Side-chain substitutions in a minibinder against an Aeromonas HNH motif protein

The target is an HNH endonuclease signature motif containing protein from Aeromonas.

Target sequence: MKQKCKHPTCTNIVPYRTKYCIEHQTNQATVQKFRPEEHKFYNTSKWKALSKKIRAKYPICEKCQKQLSTIADHIYEIRYPNGKKYSLRENNLMAVCHGCHNEKTKQIAKTIRVIKDDEGNDEIEVTSRTFQFLKQYATRTEQLDLIEKIQLEEEERNQRKE

Starting minibinder, 88 residues: QVTLEEMQVVLRVMVKVLAAYKGGNYSDEAALALAEAGKVHRRAFDNGGKVEISPENRERFRRFFRENRRFYEDDPDDAELIDRLFLQ

This is the structural model for those sequences.
Amino acid sequence: MKQKCKHPTCTNIVPYRTKYCIEHQTNQATVQKFRPEEHKFYNTSKWKALSKKIRAKYPICEKCQKQLSTIADHIYEIRYPNGKKYSLRENNLMAVCHGCHNEKTKQIAKTIRVIKDDEGNDEIEVTSRTFQFLKQYATRTEQLDLIEKIQLEEEERNQRKE
Amino acid sequence: QVTLEEMQVVLRVMVKVLAAYKGGNYSDEAALALAEAGKVHRRAFDNGGKVEISPENRERFRRFFRENRRFYEDDPDDAELIDRLFLQ
Repeated sequence: MKQKCKHPTCTNIVPYRTKYCIEHQTNQATVQKFRPEEHKFYNTSKWKALSKKIRAKYPICEKCQKQLSTIADHIYEIRYPNGKKYSLRENNLMAVCHGCHNEKTKQIAKTIRVIKDDEGNDEIEVTSRTFQFLKQYATRTEQLDLIEKIQLEEEERNQRKE
Repeated sequence: QVTLEEMQVVLRVMVKVLAAYKGGNYSDEAALALAEAGKVHRRAFDNGGKVEISPENRERFRRFFRENRRFYEDDPDDAELIDRLFLQ
């Protein structure tokens, strides 16, 4: 089954339940909710224990220094390229309040791209501006060291694709 | 020595105090007191739930709580703990 692209005045034809054609598909600020495997990760006892440990070790928001921490936030998110590799690393976690977490989410969304893979699933592409923001977001030396390592690995991988 | 549980109360009370300042109009010294208390708590967390507070930090915390007692004296349990730790 096929249907028309939903962009006003567009006549392109797309697969059924695909909202927009390639010309109108760019979603710079939109990030899909977690995939099933990501929901499974956050329900593991291993994650829950690590999250509790980090929030207990850093009870004051590491970013603003003005509020109690309530979230163990992944600096490099698990849904980013190769992000699962870093999902249980303490150096990839920051204890933050809701306000600082919301601000990170808002600002980092401006730096990523959401594209479709060959199977029609959302795939997040990180950019040099993403890593620039993550380095400013990190507050501990070991966090910064990890982000720099990740950036080098991803830049090398992207160069080989070209 | 101060325990991890006591430092958790200290941090909660300091956050309560700073939140009472309209428009964030508290001093740099008050902000430093919270930052230093966070470091003390982290050392207690890493050292089996107990920590020593340096004389410099004891005086910093004493000034903080003495100057801001009006913001936390409404909780007599918190006020009693803070008095015992720093204001005696």

None of these binders has been made or tested, and both the structures and the effects on binding are computed predictions.

The first step is Met7→Leu + Ala35→Arg, and its predicted effect on binding is favorable. Binder position 7, in helix 1, makes no lasting contact with the target as either methionine or leucine. In helix 2, Ala35 also lacks a steady partner, whereas the longer arginine just reaches the target's Gln65. Elsewhere, the binder's Val15 comes to rest against target Leu68. The added contacts may account for the gain, but neither substitution can be credited alone. Both are carried forward.

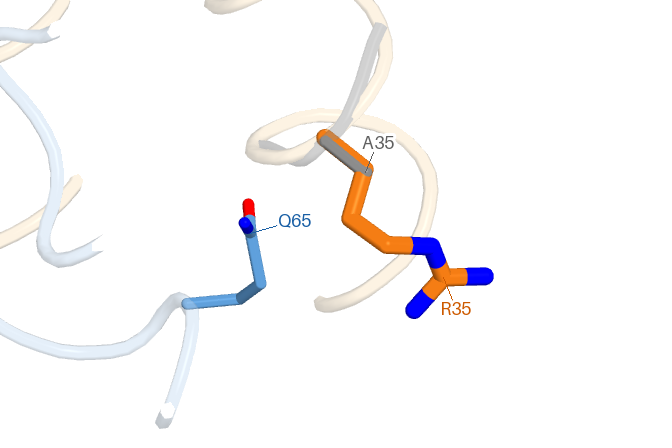
Ala35→Arg beside target Gln65, with the old side chain in gray, the new one in orange and the target residue in blue. Here and below, any dashes link polar atoms that lie close in one sampled model; the discussion ignores those that don't recur across predictions.

With Phe45→Ser, the modelled association with the target deteriorates sharply. In helix 2 of the binder, the phenylalanine ring lies against Ala56 and Lys57 of a target helix, and the serine variant cannot be placed on the target with confidence. A small hydroxyl side chain probably cannot replace a ring that covers an alanine methyl group and the hydrocarbon stem of a lysine. Phe45 stays.

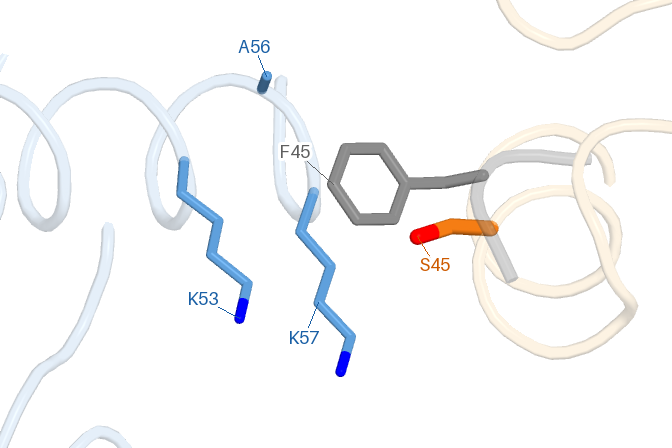
Phe45→Ser with target Lys53, Ala56 and Lys57.

Judged against the best design so far, the Leu11→Tyr + Arg42→Leu variant is predicted to hold the target far more loosely. Leu11, in binder helix 1, sits against Pro59 and Ile60 of a target loop, while Arg42, in helix 2, leans on the target's Tyr58. No reliable arrangement of the complex emerges after the change. Tyrosine may crowd the nonpolar loop residues, or leucine may fall short of Tyr58, and this step cannot separate the two. Neither is kept.

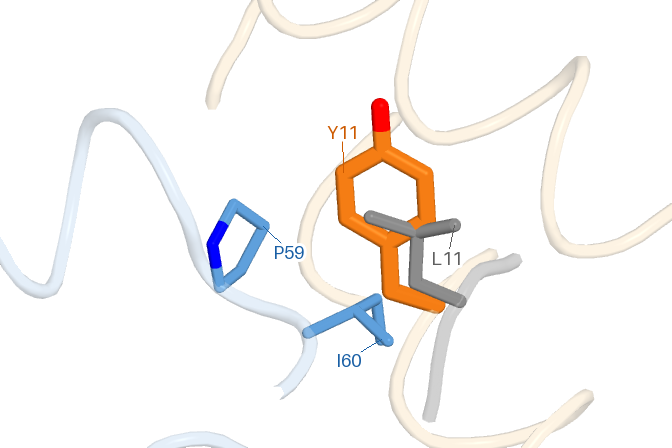
Leu11→Tyr with target Pro59 and Ile60.

The computed effect of Val15→Met on binding is neutral. Valine, in binder helix 1, meets the target's Gln67 and Leu68, while methionine meets Lys66 and Gln67. The longer, flexible side chain appears to trade one contact along this loop for another of similar worth. Val15 is retained.

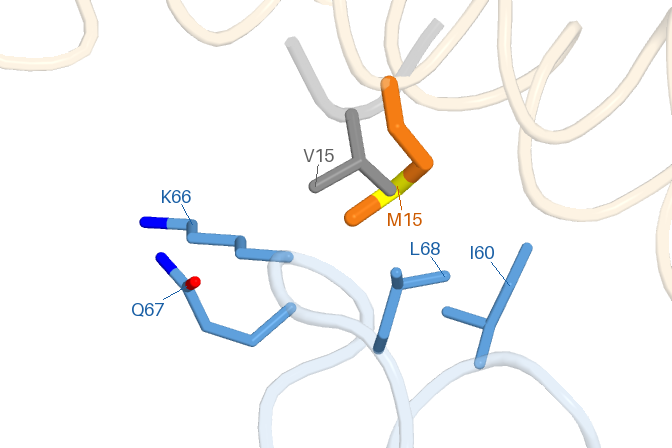
Val15→Met with target Ile60, Lys66, Gln67 and Leu68.

With Leu11→Phe, the predicted association becomes much weaker. The leucine's fit against target Pro59 and Ile60 gives way to an uncertain binding geometry. Phenylalanine is nonpolar too, so the likely problem is the size and flatness of its ring. The same problem could have affected the earlier tyrosine, although Arg42→Leu may also have contributed there. Phenylalanine is set aside.

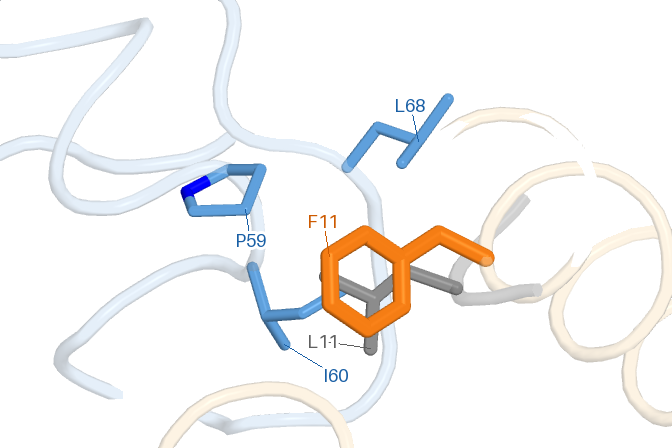
Leu11→Phe with target Pro59, Ile60 and Leu68.

Compared with the best design so far, the Tyr26→Ile + Phe45→Val variant has a far looser hold in the model. Beforehand, Tyr26 in a binder loop only grazes target Lys66, and Phe45 covers target Ala56 and Lys57. Afterward, the binder has no well-defined position. Since serine alone at position 45 is very costly, loss of that ring is the likelier cause, though a share for Ile26 cannot be excluded. Both substitutions are dropped.

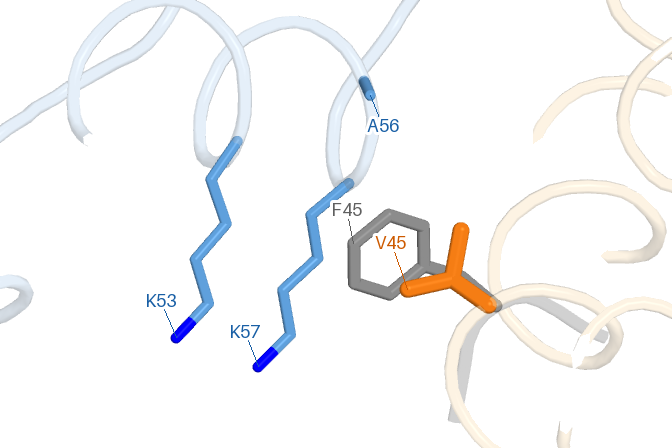
Phe45→Val with target Lys53, Ala56 and Lys57.

The predicted effect of Leu34→Glu + His41→Tyr is detrimental. Both positions lie in binder helix 2, where Leu34 contacts the target's Ile60 and His41 its Pro59. The variant's placement is too uncertain to assign new contacts. A carboxylate beside isoleucine would lose water without gaining a partner, and tyrosine may be too large for the space next to the proline. Either could explain the loss, and the pair is not kept.

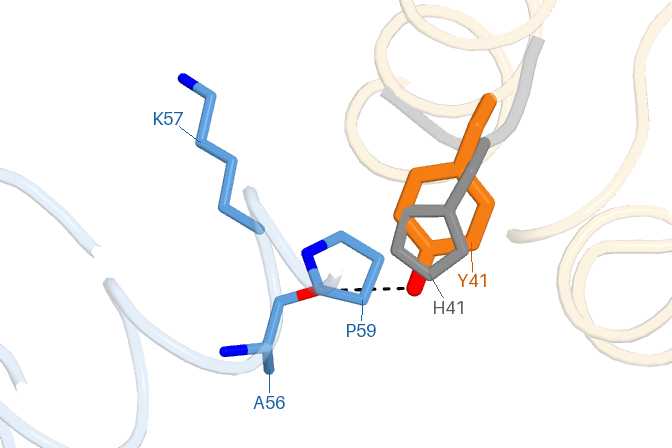
His41→Tyr with target Ala56, Lys57 and Pro59.

With Val15→Gln, the association is expected to deteriorate. The binder's valine rests on target Gln67 and Leu68, but glutamine yields no dependable model of the complex. Methionine is of similar length and is tolerated here, which points to the polar amide as the probable difficulty. Val15 again remains.

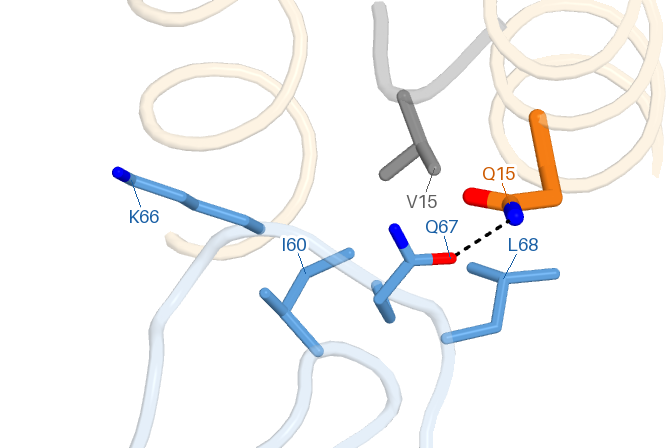
Val15→Gln with target Ile60, Lys66, Gln67 and Leu68.

Against the best design so far, the Leu11→Ile variant's predicted hold is much firmer. Leucine touches both Pro59 and Ile60 of the target, while isoleucine touches only Ile60, so the contacts alone do not explain the gain. The two side chains are isomers, but isoleucine branches closer to the backbone. Taken with the aromatic variants, this suggests a site that is sensitive to shape and suits a compact aliphatic group. Ile11 is carried forward.

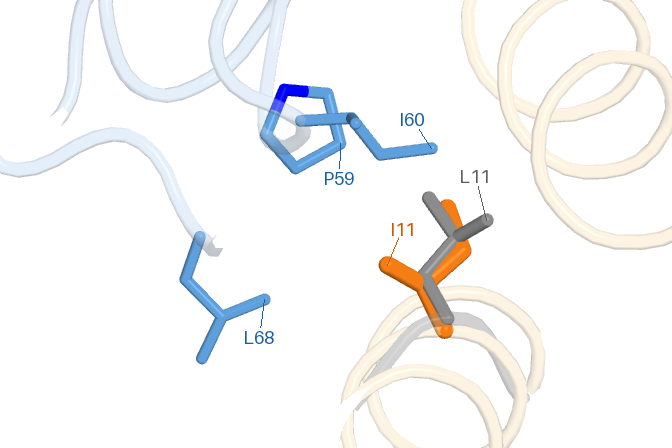
Leu11→Ile with target Pro59, Ile60 and Leu68.

Gln8→Leu has a favorable effect on computed binding. The glutamine, in binder helix 1, has no stable contact with the target, whereas leucine settles against Pro59, the target residue that position 11 no longer touches. The binder's Arg12 also gains a contact with target Leu68. Covering the nonpolar proline ring with a hydrocarbon side chain is a plausible source of the improvement. Leu8 joins the best design so far.

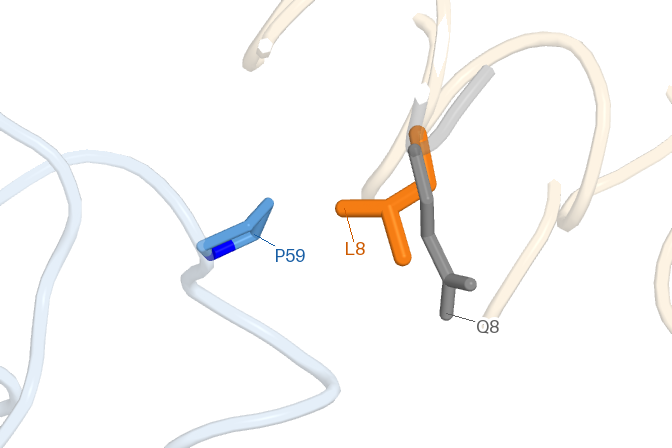
Gln8→Leu with target Pro59.

With Arg12→Ile + Arg35→Tyr, the modelled association seems to hold steady. In binder helix 1, isoleucine contacts target Leu68 just as Arg12 does. In helix 2, Arg35 by now lies against target Gln65, which tyrosine only brushes. The more hydrophobic pair finds no new partners and offers no evident advantage, although opposing effects could cancel. Both arginines stay.

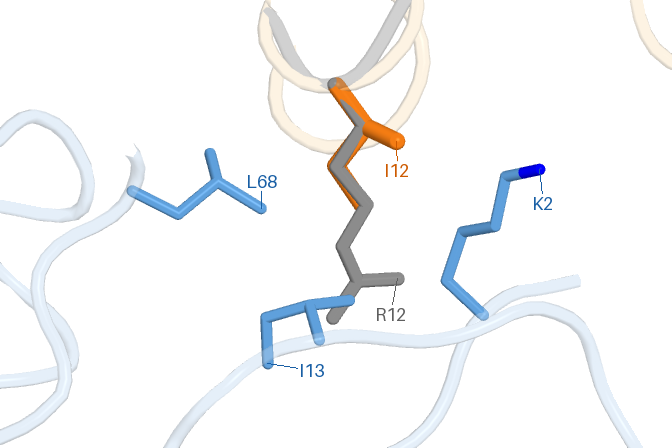
Arg12→Ile, with the old binder laid onto the new pose, and target Lys2, Ile13 and Leu68.

The Val9→Ala + Asp83→Asn variant's predicted hold is neither firmer nor looser than that of the best design so far. Binder positions 9, in helix 1, and 83, in helix 4, have no persistent target contact before or after. Trimming one side chain and removing the charge from the other presumably matters little for that reason. The substitutions are not adopted.

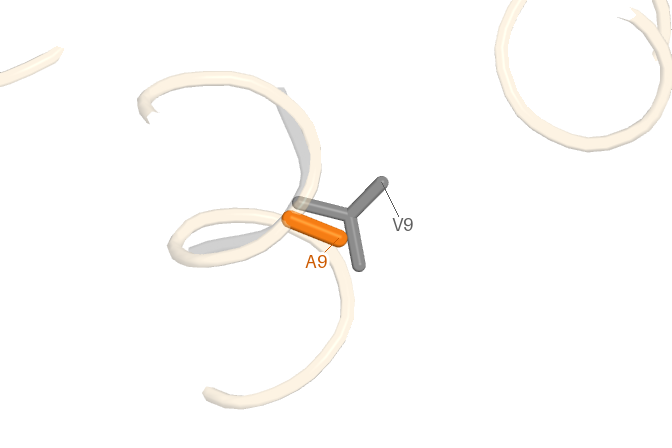
Val9→Ala, with no target residue near enough to be drawn.

The effect of Tyr26→Phe on binding is predicted to be neutral. In the binder loop, tyrosine makes glancing contact with target Lys66, and phenylalanine lies against it more fully. The closer contact brings no clear benefit, and the hydroxyl group appears dispensable. Tyr26 is left in place.

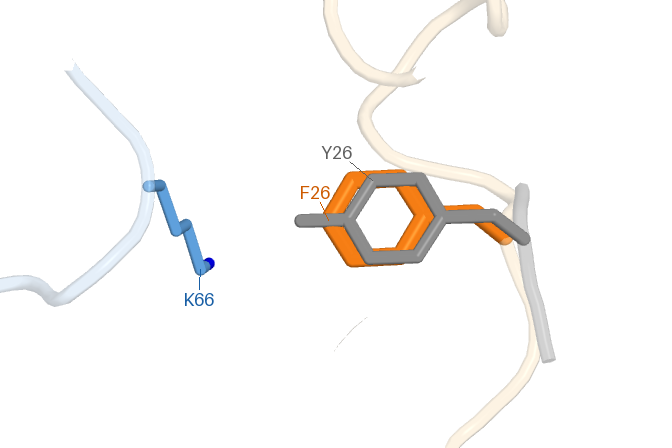
Tyr26→Phe with target Lys66.

With Ala30→Ser, the computed association stays about the same. This position in binder helix 2 does not engage the target steadily with either side chain, so the added hydroxyl probably has little to gain or disturb at the interface. Ala30 is retained.

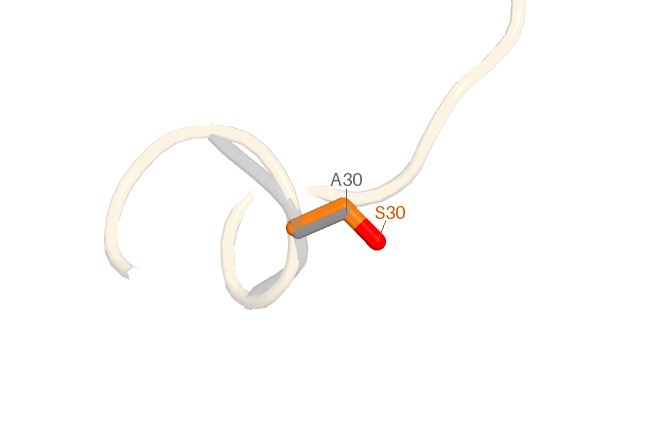
Ala30→Ser, with no target residue close enough to be shown.

Judged against the best design so far, the Arg12→Glu variant is expected to hold the target about equally well. Both side chains reach from binder helix 1 to target Leu68. Because reversing the charge makes little difference, the contact probably relies on the carbon atoms near the backbone, which arginine, glutamate and isoleucine all supply. Arg12 stays.

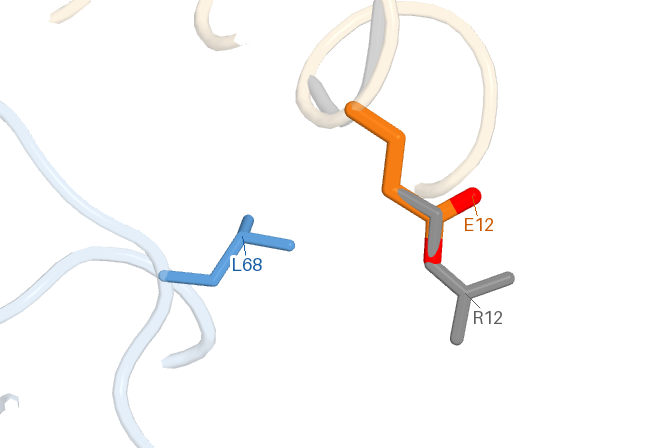
Arg12→Glu with target Leu68.

The best design overall carries Met7→Leu + Gln8→Leu + Leu11→Ile + Ala35→Arg. Its predicted binding ranks far above that of the starting design, and its interface is modelled with confidence.

Final sequence: QVTLEELLVVIRVMVKVLAAYKGGNYSDEAALALREAGKVHRRAFDNGGKVEISPENRERFRRFFRENRRFYEDDPDDAELIDRLFLQ

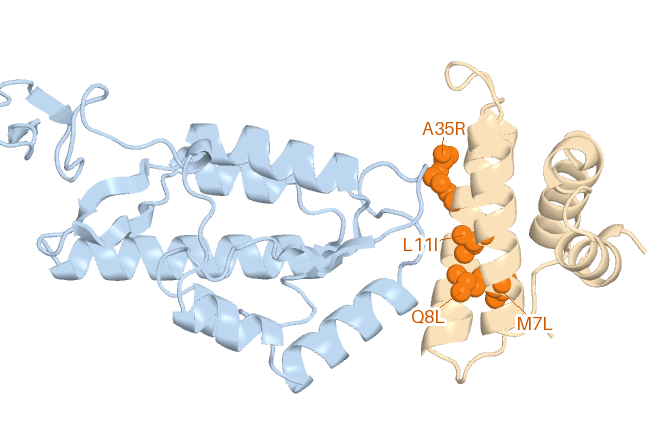
The whole final complex, with the target in pale blue, the binder in pale orange and the side chains that differ from the start as orange spheres.

The predictions favor a binder that covers the target's Pro59 and Ile60 with closely fitting, mostly aliphatic side chains. Binder Leu8 and His41 meet the proline, and Ile11 and Leu34 meet the isoleucine. Leucine is preferred to glutamine at position 8, and isoleucine is strongly preferred to leucine at position 11. Position 45 appears to need a large nonpolar side chain such as phenylalanine, which spans target Lys53, Ala56 and Lys57. Position 15, beside target Leu68, does equally well with valine or methionine.

Around this core, binder Arg42 lies against target Lys57 and Tyr58, binder Asp46 forms a salt bridge with that lysine, and binder Arg35 meets target Gln65, although no step isolates the worth of these contacts. Binder position 12 accepts either charge, and position 26 accepts tyrosine or phenylalanine. The predictions argue against an aromatic ring at position 11, a small side chain at 45, a polar amide at 15, and the combination of glutamate at 34 with tyrosine at 41.